The target is a RES domain-containing protein from Gammaproteobacteria, with the sequence: MQLYRLTQKKFAEAPFNPQGAKLFGGRWNSKGTAALYFAASESLCILEVFVHLNHDPEVIQQYDLYRIELPDELIIPLDNSVLPPNWRAIPAPEQTQLIGDQFLNAENPEFAALQVPSSISPRDRNYLINPRHPLLPAILAKAEKLEFSFDARIFR

The starting binder is a nanobody, numbered here sequentially along its chain: QVQLQESGGGLVQPGGSLRLSCAASGFTFSSYLMYWVRQAPEKGLEWVSTINSDGSKTYYADSVKGRFTVSRDNAKNTLYLQMNSLKPEDAAQYYCAKGPVIPDKSGGGYRGQGTQVTVSS

Folding the sequences together gives this model.
Amino acid sequence: MQLYRLTQKKFAEAPFNPQGAKLFGGRWNSKGTAALYFAASESLCILEVFVHLNHDPEVIQQYDLYRIELPDELIIPLDNSVLPPNWRAIPAPEQTQLIGDQFLNAENPEFAALQVPSSISPRDRNYLINPRHPLLPAILAKAEKLEFSFDARIFR
Amino acid sequence: QVQLQESGGGLVQPGGSLRLSCAASGFTFSSYLMYWVRQAPEKGLEWVSTINSDGSKTYYADSVKGRFTVSRDNAKNTLYLQMNSLKPEDAAQYYCAKGPVIPDKSGGGYRGQGTQVTVSS
Repeated sequence: MQLYRLTQKKFAEAPFNPQGAKLFGGRWNSKGTAALYFAASESLCILEVFVHLNHDPEVIQQYDLYRIELPDELIIPLDNSVLPPNWRAIPAPEQTQLIGDQFLNAENPEFAALQVPSSISPRDRNYLINPRHPLLPAILAKAEKLEFSFDARIFR
Repeated sequence: QVQLQESGGGLVQPGGSLRLSCAASGFTFSSYLMYWVRQAPEKGLEWVSTINSDGSKTYYADSVKGRFTVSRDNAKNTLYLQMNSLKPEDAAQYYCAKGPVIPDKSGGGYRGQGTQVTVSS
């Protein structure tokens, strides 16, 4: 399946470096656990970036859009019945980070991606990528940088 | 193959106690987060509790905090739920569940068959 990621232009030499997520944590990884986040669509990527912006047009124009092809057999869906009701909270609850950390810290990972719900658009899907999966370097090497710019109306 | 079997359900009066057990096999139990979820008649599954792999962290739904205690014995591959001060709204089929992995073709998978808890008025 095709997965999408917006990455700041200043990181263009290493657009898939998991160090940012490792340093700060995310909804599905604690600080100190390396992770990569992709979305199921370009529109979800845009939405995920937009909710974290200061509405500064110069910052939002500093992104590149990447697409990868991830084999469906490398994807495992999260069982949503184990999510606490506050899974969408800000800041992210410890429980969603524990779920992601267990997937990311698997010693011999069978799957490259955990499919998770988007906290912003819950019926849409994000993908928590394990950067330690042995097939991931080859998948990322085939990534395509797409022609991309935000629509100027997003800043009004 | 992953197998989870819940036991310890039954009929109890309001304010009573039950202890549920979940026997696990077919995977390295001590490596996984474990969950209790429940389903009341005509309702979806509701998350009840989470316990991490070594048992050092536990989490509870607001509706059961202070009344329910989750624990595990990794030497016996067993998950427990101590339920105290039971209320009629706690009546449900209770399931233990293992992490985000989808069940394999053995059908035992990542949630057991459940055990029924009934709270009579």

All structures and binding effects described below are predicted by computation, and none has been measured in the laboratory.

With Tyr59Lys in CDR2, the binder is predicted to grip the target far less well. Tyr59 hydrogen-bonds to target Glu94 and lies against Gln95 and Leu98 on the same helix. Lysine could in principle pair with the glutamate, but the variant yields no reliable model of the complex, suggesting that charge cannot replace the broad aromatic ring. The starting design remains the current lead.

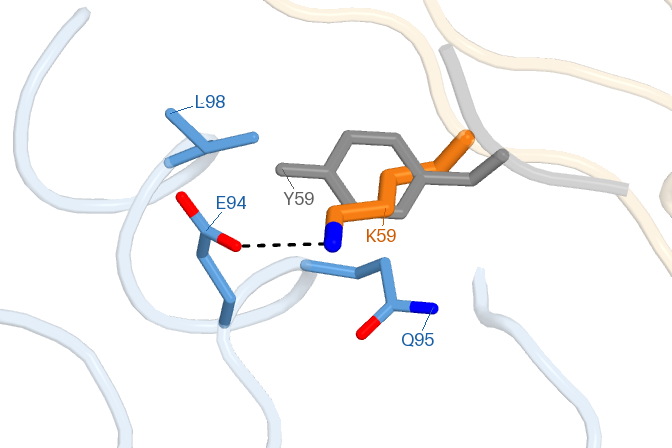
Tyr59Lys is shown with the old side chain in gray, the new one in orange, and target Glu94, Gln95 and Leu98 in blue. In every panel, a dashed line is a polar contact in that particular model; the description keeps to bonds found in a majority of the models.

Once Ser31Thr and Tyr35Asn are introduced into CDR1, the binder is expected to bind more loosely. Its residue 31 keeps a backbone hydrogen bond to target Gln102, and residue 35 still meets target Val82. Binder Thr50 even gains a hydrogen bond to target Gln95, and binder Pro100 a contact with target Gln102. These contacts do not explain the decline, and neither mutation is kept.

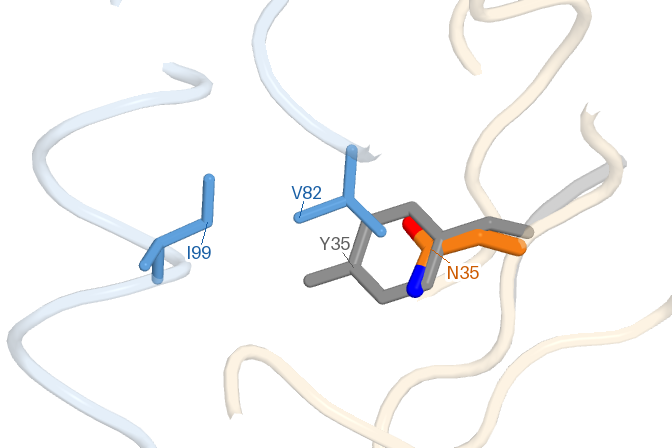
Tyr35Asn is shown with target Val82 and Ile99.

For Tyr35Trp with Tyr59Arg, the prediction is that binding deteriorates sharply. The first mutation enlarges the ring resting on target Val82, while the second again puts a flexible cation beside target Glu94, Gln95 and Leu98. The variant cannot be placed on the target with confidence and is discarded. This echoes Tyr59Lys, although the tryptophan may also contribute.

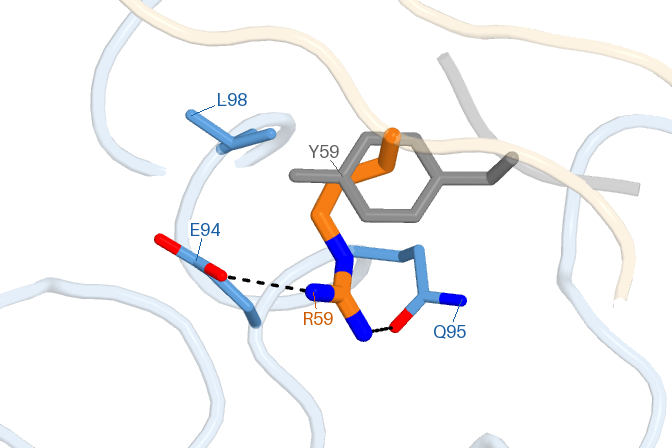
Tyr59Arg is shown with target Glu94, Gln95 and Leu98.

If Tyr35Met and Tyr59His are made, the binder is expected to bind far worse. Met35 preserves the contact with target Val82. His59 still hydrogen-bonds to target Glu94 and presses against it and Gln95, but no longer reaches Leu98. The hydrogen bond may therefore be insufficient without nonpolar packing, though the two mutations are not separated here. The current lead is unchanged.

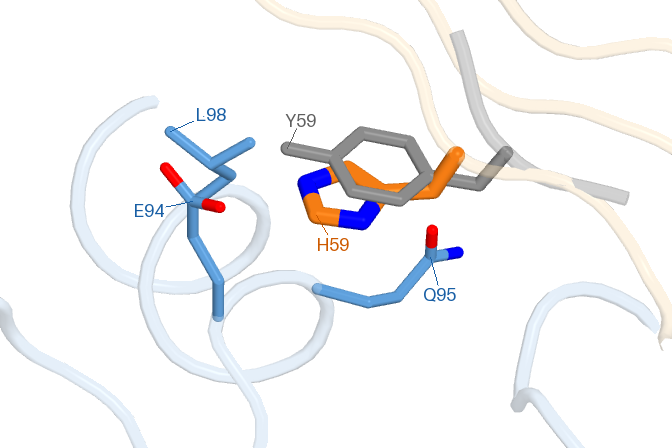
Tyr59His appears beside target Glu94, Gln95 and Leu98.

Predicted binding after Leu33Gly in CDR1 and Thr50Ile in CDR2 is greatly reduced. Binder Leu33 nestles against target Leu98, Ile99 and Gln102, with its backbone hydrogen-bonded to the last, whereas Thr50 only grazes target Gln95. No dependable bound arrangement emerges. Glycine removes a hydrophobic side chain and isoleucine adds bulk, so either could be responsible, and both are dropped.

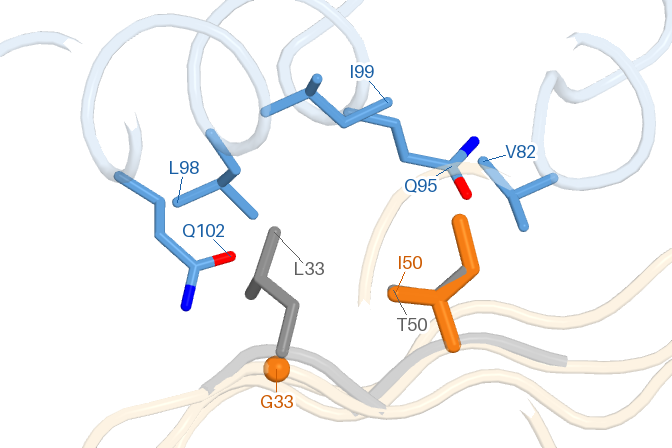
Leu33Gly and Thr50Ile are shown with the variant laid onto the earlier design's pose, among target Val82, Gln95, Leu98, Ile99 and Gln102.

With Ile102Ser and Ser106Arg in CDR3, the binder is predicted to grip the target better. Ser102 maintains the contact that isoleucine makes with target Ile76. Binder position 106, previously without a stable partner, now brushes target Ile76, Glu110 and Phe111. A long cation near a glutamate and an aromatic ring is plausibly favorable, but these contacts are faint and neither mutation can be credited alone. This variant becomes the current lead.

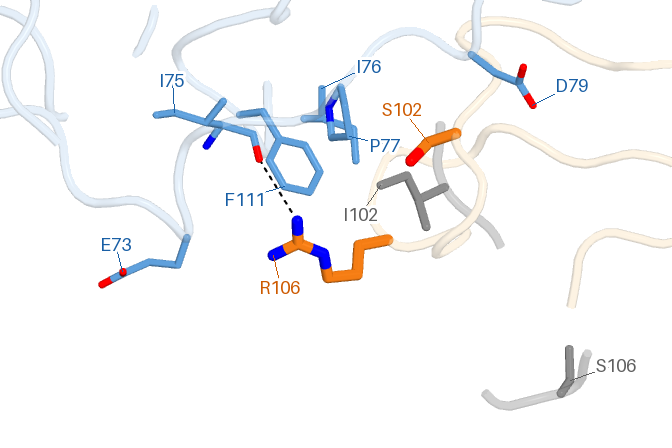
Ile102Ser and Ser106Arg are shown with target Glu73, Ile75, Ile76, Pro77, Asp79 and Phe111.

Once Leu33Trp and Ser102Phe are added to that lead, modelled binding becomes much looser. Large aromatic rings replace the leucine facing target Leu98, Ile99 and Gln102 and the serine facing target Ile76. The binder finds no convincing position, perhaps because one or both sites lack room, and the pair is set aside.

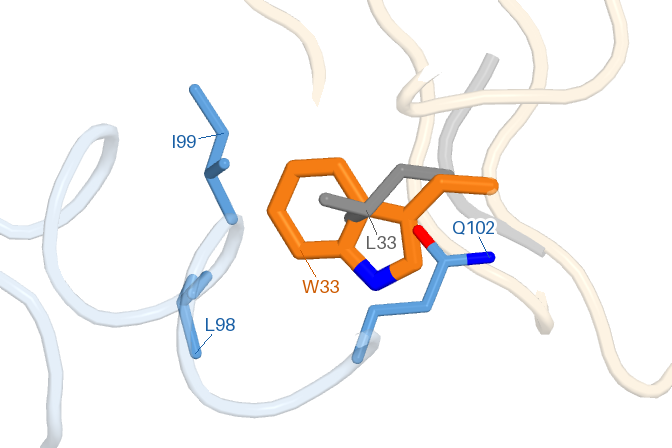
Leu33Trp is shown with target Leu98, Ile99 and Gln102.

For Leu33Val with Tyr59Lys, the computed result is that binding deteriorates severely. The shorter Val33 retains its backbone hydrogen bond and packing with target Gln102 but loses Leu98 and Ile99. Lys59 forms a salt bridge with target Glu94 and lies along it and Gln95, yet also gives up Leu98. An ion pair apparently cannot compensate for uncovering this hydrophobic part of the helix. The current lead stands.

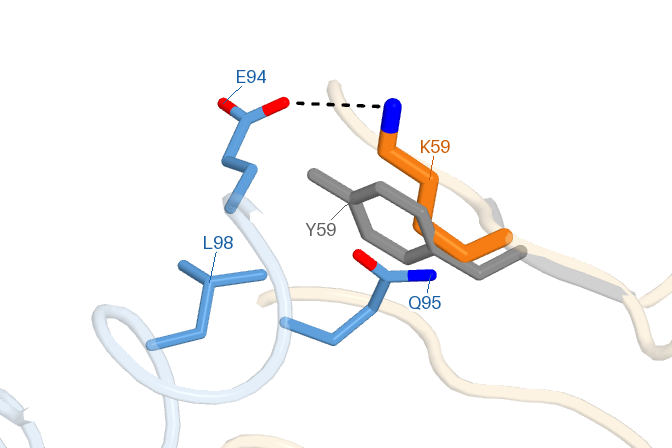
Tyr59Lys appears with target Glu94, Gln95 and Leu98.

If Leu33Tyr and the CDR2 mutation Lys57Val are made, the binder is predicted to bind far worse. Tyr33 touches target Leu98 and Gln102, but lacks leucine's contact with Ile99 and its backbone hydrogen bond to Gln102. Val57 forfeits the salt bridge to target Glu94 and finds no lasting replacement. Either loss could matter, and neither mutation is carried forward.

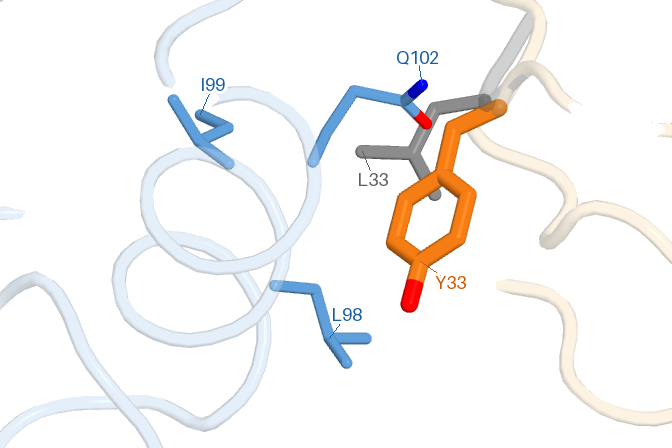
Leu33Tyr is shown with target Leu98, Ile99 and Gln102.

Modelled binding after Thr50Tyr alone is greatly reduced. The threonine makes only glancing contact with target Gln95, yet with tyrosine there is no reliable complex, and the variant is rejected. Together with the earlier variant containing Thr50Ile, this suggests that the position has little space for a larger side chain. A lightly engaged residue need not mark a cavity that can be filled.

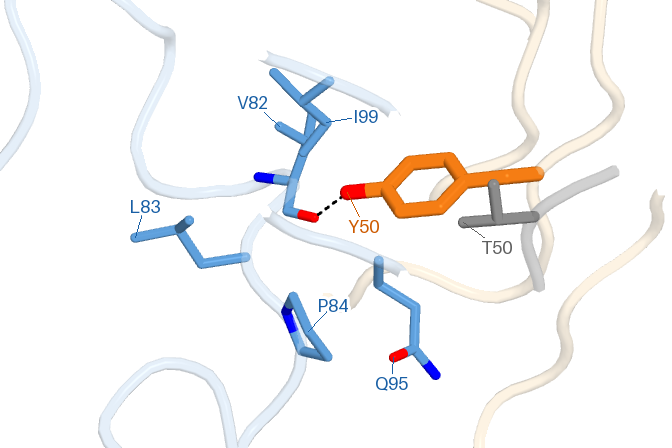
Thr50Tyr is shown with target Val82, Leu83, Pro84, Gln95 and Ile99.

With Ser102Asp and Gly107Tyr in CDR3, the predicted grip is far weaker. Asp102 only skims target Ile76, against which serine sits properly, and Tyr107 loses glycine's faint contact with target Phe111. A carboxylate may be poorly suited to a hydrophobic neighbor, and replacing glycine may restrict the loop's shape. The two effects cannot be distinguished, and the current lead is retained.

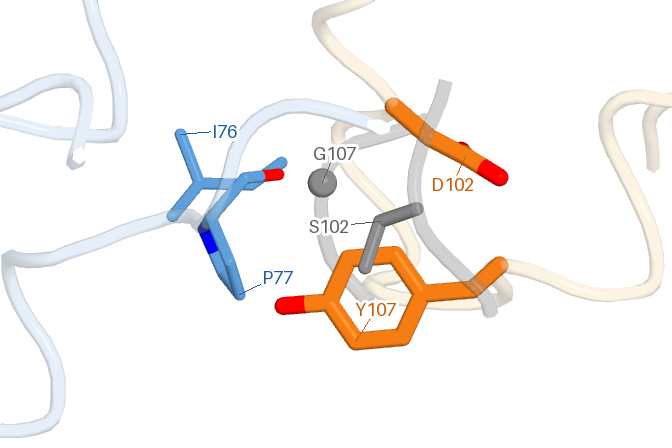
Ser102Asp and Gly107Tyr are shown with the old binder laid onto the new pose, beside target Ile76 and Pro77.

Once Ser31Thr is introduced by itself, the binder is expected to bind about as before. In this background, serine and threonine alike scarcely reach target Gln102, so the added methyl group seems immaterial and is not kept. By inference, Tyr35Asn is the likelier cause of the earlier paired decline, although CDR3 differs between the two comparisons.

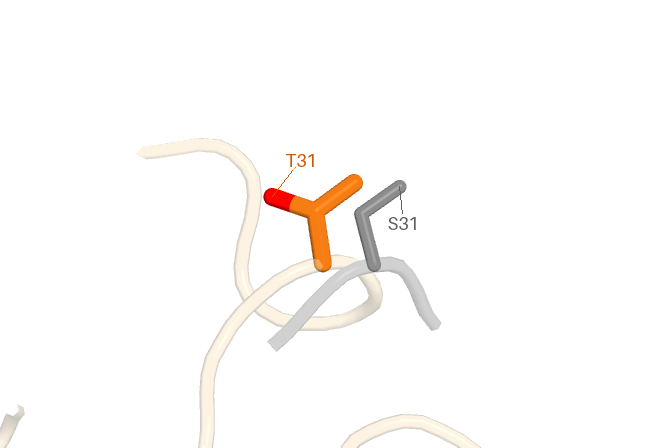
Ser31Thr is shown with no target residue close enough to be drawn.

For Gly99Ala with Arg106Gly, both in CDR3, the prediction is that binding deteriorates. Binder Gly99 makes a backbone hydrogen bond to target Gln102, which alanine exchanges for simple packing. Gly106 loses arginine's light contacts with target Ile76, Glu110 and Phe111. The result is consistent with a useful role for the arginine, but the lost hydrogen bond could equally explain it. Both mutations are discarded.

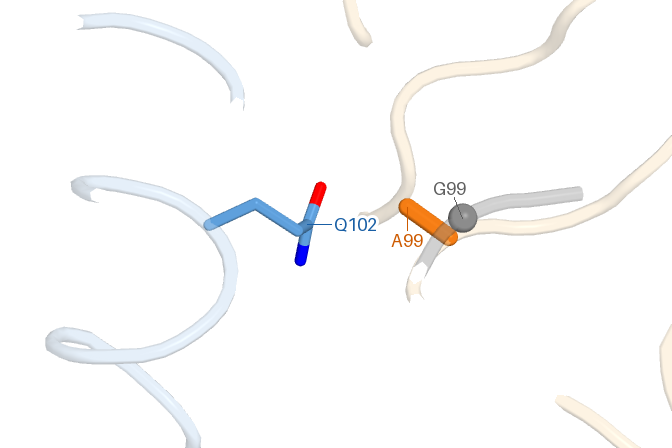
Gly99Ala is shown with target Gln102.

If Val101Leu and Ser102Val are made in CDR3, the binder is expected to bind better. Its residue 101 moves from target Asp79 and Val82 to the hydrophobic Ile76 and Phe103. Val102 keeps target Ile76, adds Pro77 and Asp79, and forms a main-chain hydrogen bond with the backbone of Pro77. Valine favors extended conformations, which may help the loop align with this target strand, although neither mutation is tested alone.

Elsewhere, binder Pro100 gains contact with target Ile99, binder Asp104 meets target Ile76, and binder Arg106 hydrogen-bonds to the backbone of target Glu73. Binder Leu33 loses its packing against target Ile99 and Gln102. The variant becomes the current lead.

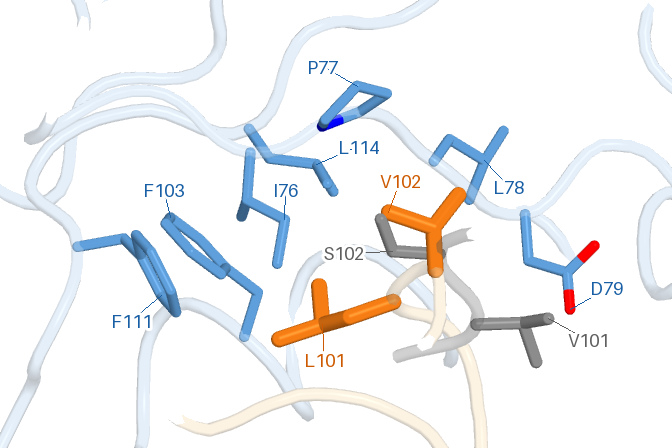
Val101Leu and Ser102Val are shown with target Ile76, Pro77, Leu78, Asp79, Phe103, Phe111 and Leu114.

Computed binding after Leu33Asn and Leu101Asp is reduced. Asn33 trades packing against target Leu98 for a hydrogen bond to its backbone, and rests on target Gln102 while keeping the backbone bond there. Asp101 merely brushes target Ile76, Phe103 and Phe111, whereas leucine packs against the first two. Binder Tyr59 gains packing with target Glu94 as binder Lys57 loses it, and backbone hydrogen bonds from binder Ser31 to target Gln102 and binder Pro100 to target Asp79 disappear. Polar groups seem to serve these nonpolar patches less well, and both leucines stay.

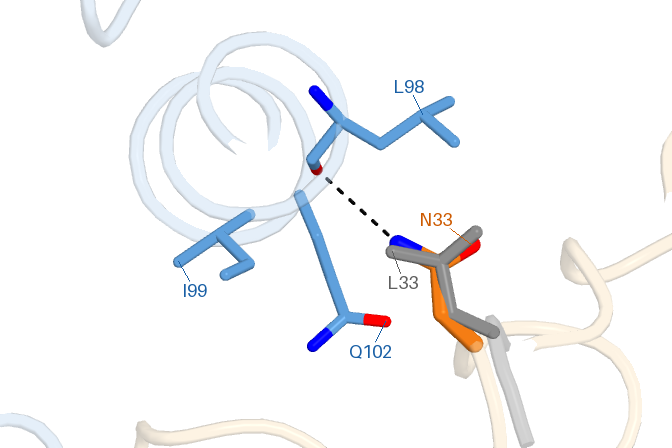
Leu33Asn is shown with target Leu98, Ile99 and Gln102.

With Pro100Val in CDR3, the binder is predicted to grip the target better. Proline lies against target Ile99 and Gln102 and shares a backbone hydrogen bond with Asp79, whereas valine sits against target Ile76 as the binder shifts position. Binder Gly99 takes over the bond to target Asp79, and binder Leu33 regains target Ile99 and Gln102. In exchange, binder Leu101 and Val102 leave target Ile76, and binder Ser31 loses its backbone bond to target Gln102. Removing proline's constraint plausibly lets the loop settle differently along the strand. The mutation is kept.

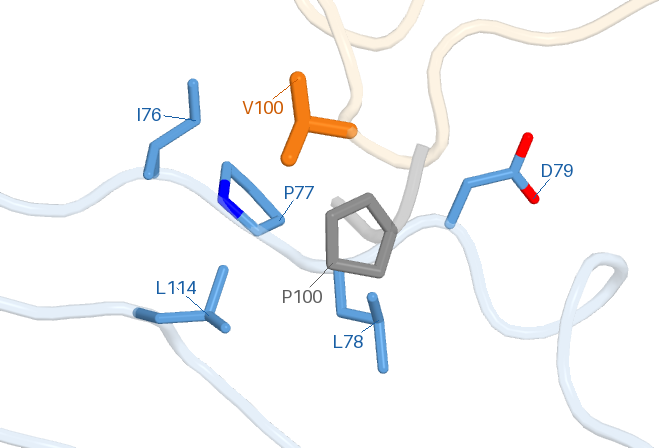
Pro100Val is shown with the old binder laid onto the new pose, beside target Ile76, Pro77, Leu78, Asp79 and Leu114.

This variant is the best design overall, with a confidently modelled interface and far better predicted binding than the start. It carries Pro100Val, Val101Leu, Ile102Val and Ser106Arg: QVQLQESGGGLVQPGGSLRLSCAASGFTFSSYLMYWVRQAPEKGLEWVSTINSDGSKTYYADSVKGRFTVSRDNAKNTLYLQMNSLKPEDAAQYYCAKGVLVPDKRGGGYRGQGTQVTVSS

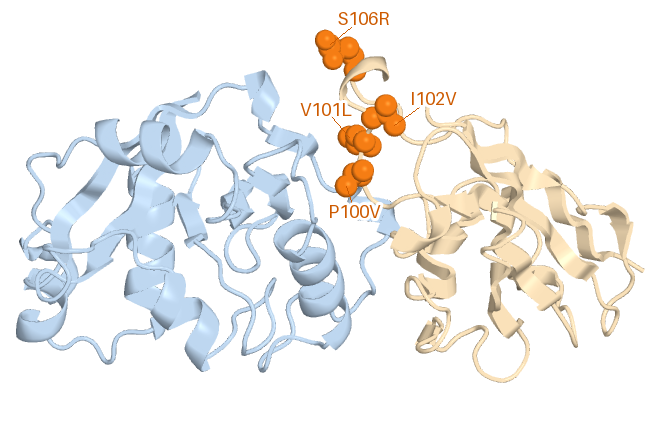
The whole final complex shows the target in pale blue, the binder in pale orange, and side chains that differ from the start as orange spheres.

The predictions favor a binder that covers the target helix from Glu94 to Gln102 while laying CDR3 along the strand at target Ile76 and Pro77. On the helix, binder position 59 is best served by tyrosine, which combines a hydrogen bond to target Glu94 with packing against Gln95 and Leu98. Binder Leu33 supplies a medium-sized hydrophobic side chain for target Leu98, Ile99 and Gln102, and binder Lys57 a positive charge for target Glu94, although both are varied only in paired mutations. Binder Tyr32 also rests on target Gln102. Binder Tyr35 and the unvaried framework residues Val37, Leu45 and Trp47 provide an aromatic and aliphatic surface for target Ser81 to Pro85.

In CDR3, the predictions favor moderate aliphatic side chains at positions 100 to 102. Binder Val100 covers target Ile76, binder Gly99 and Leu101 pair through their backbones with target Asp79 and Pro77, and binder Pro103 meets target Phe111. The models most clearly disfavor lysine at binder position 59 and tyrosine at 50. On the less direct evidence of paired mutations, they also argue against replacing binder Leu33 or Tyr35, placing aspartate at 101 or 102, and introducing large aromatic rings at 102 or 107.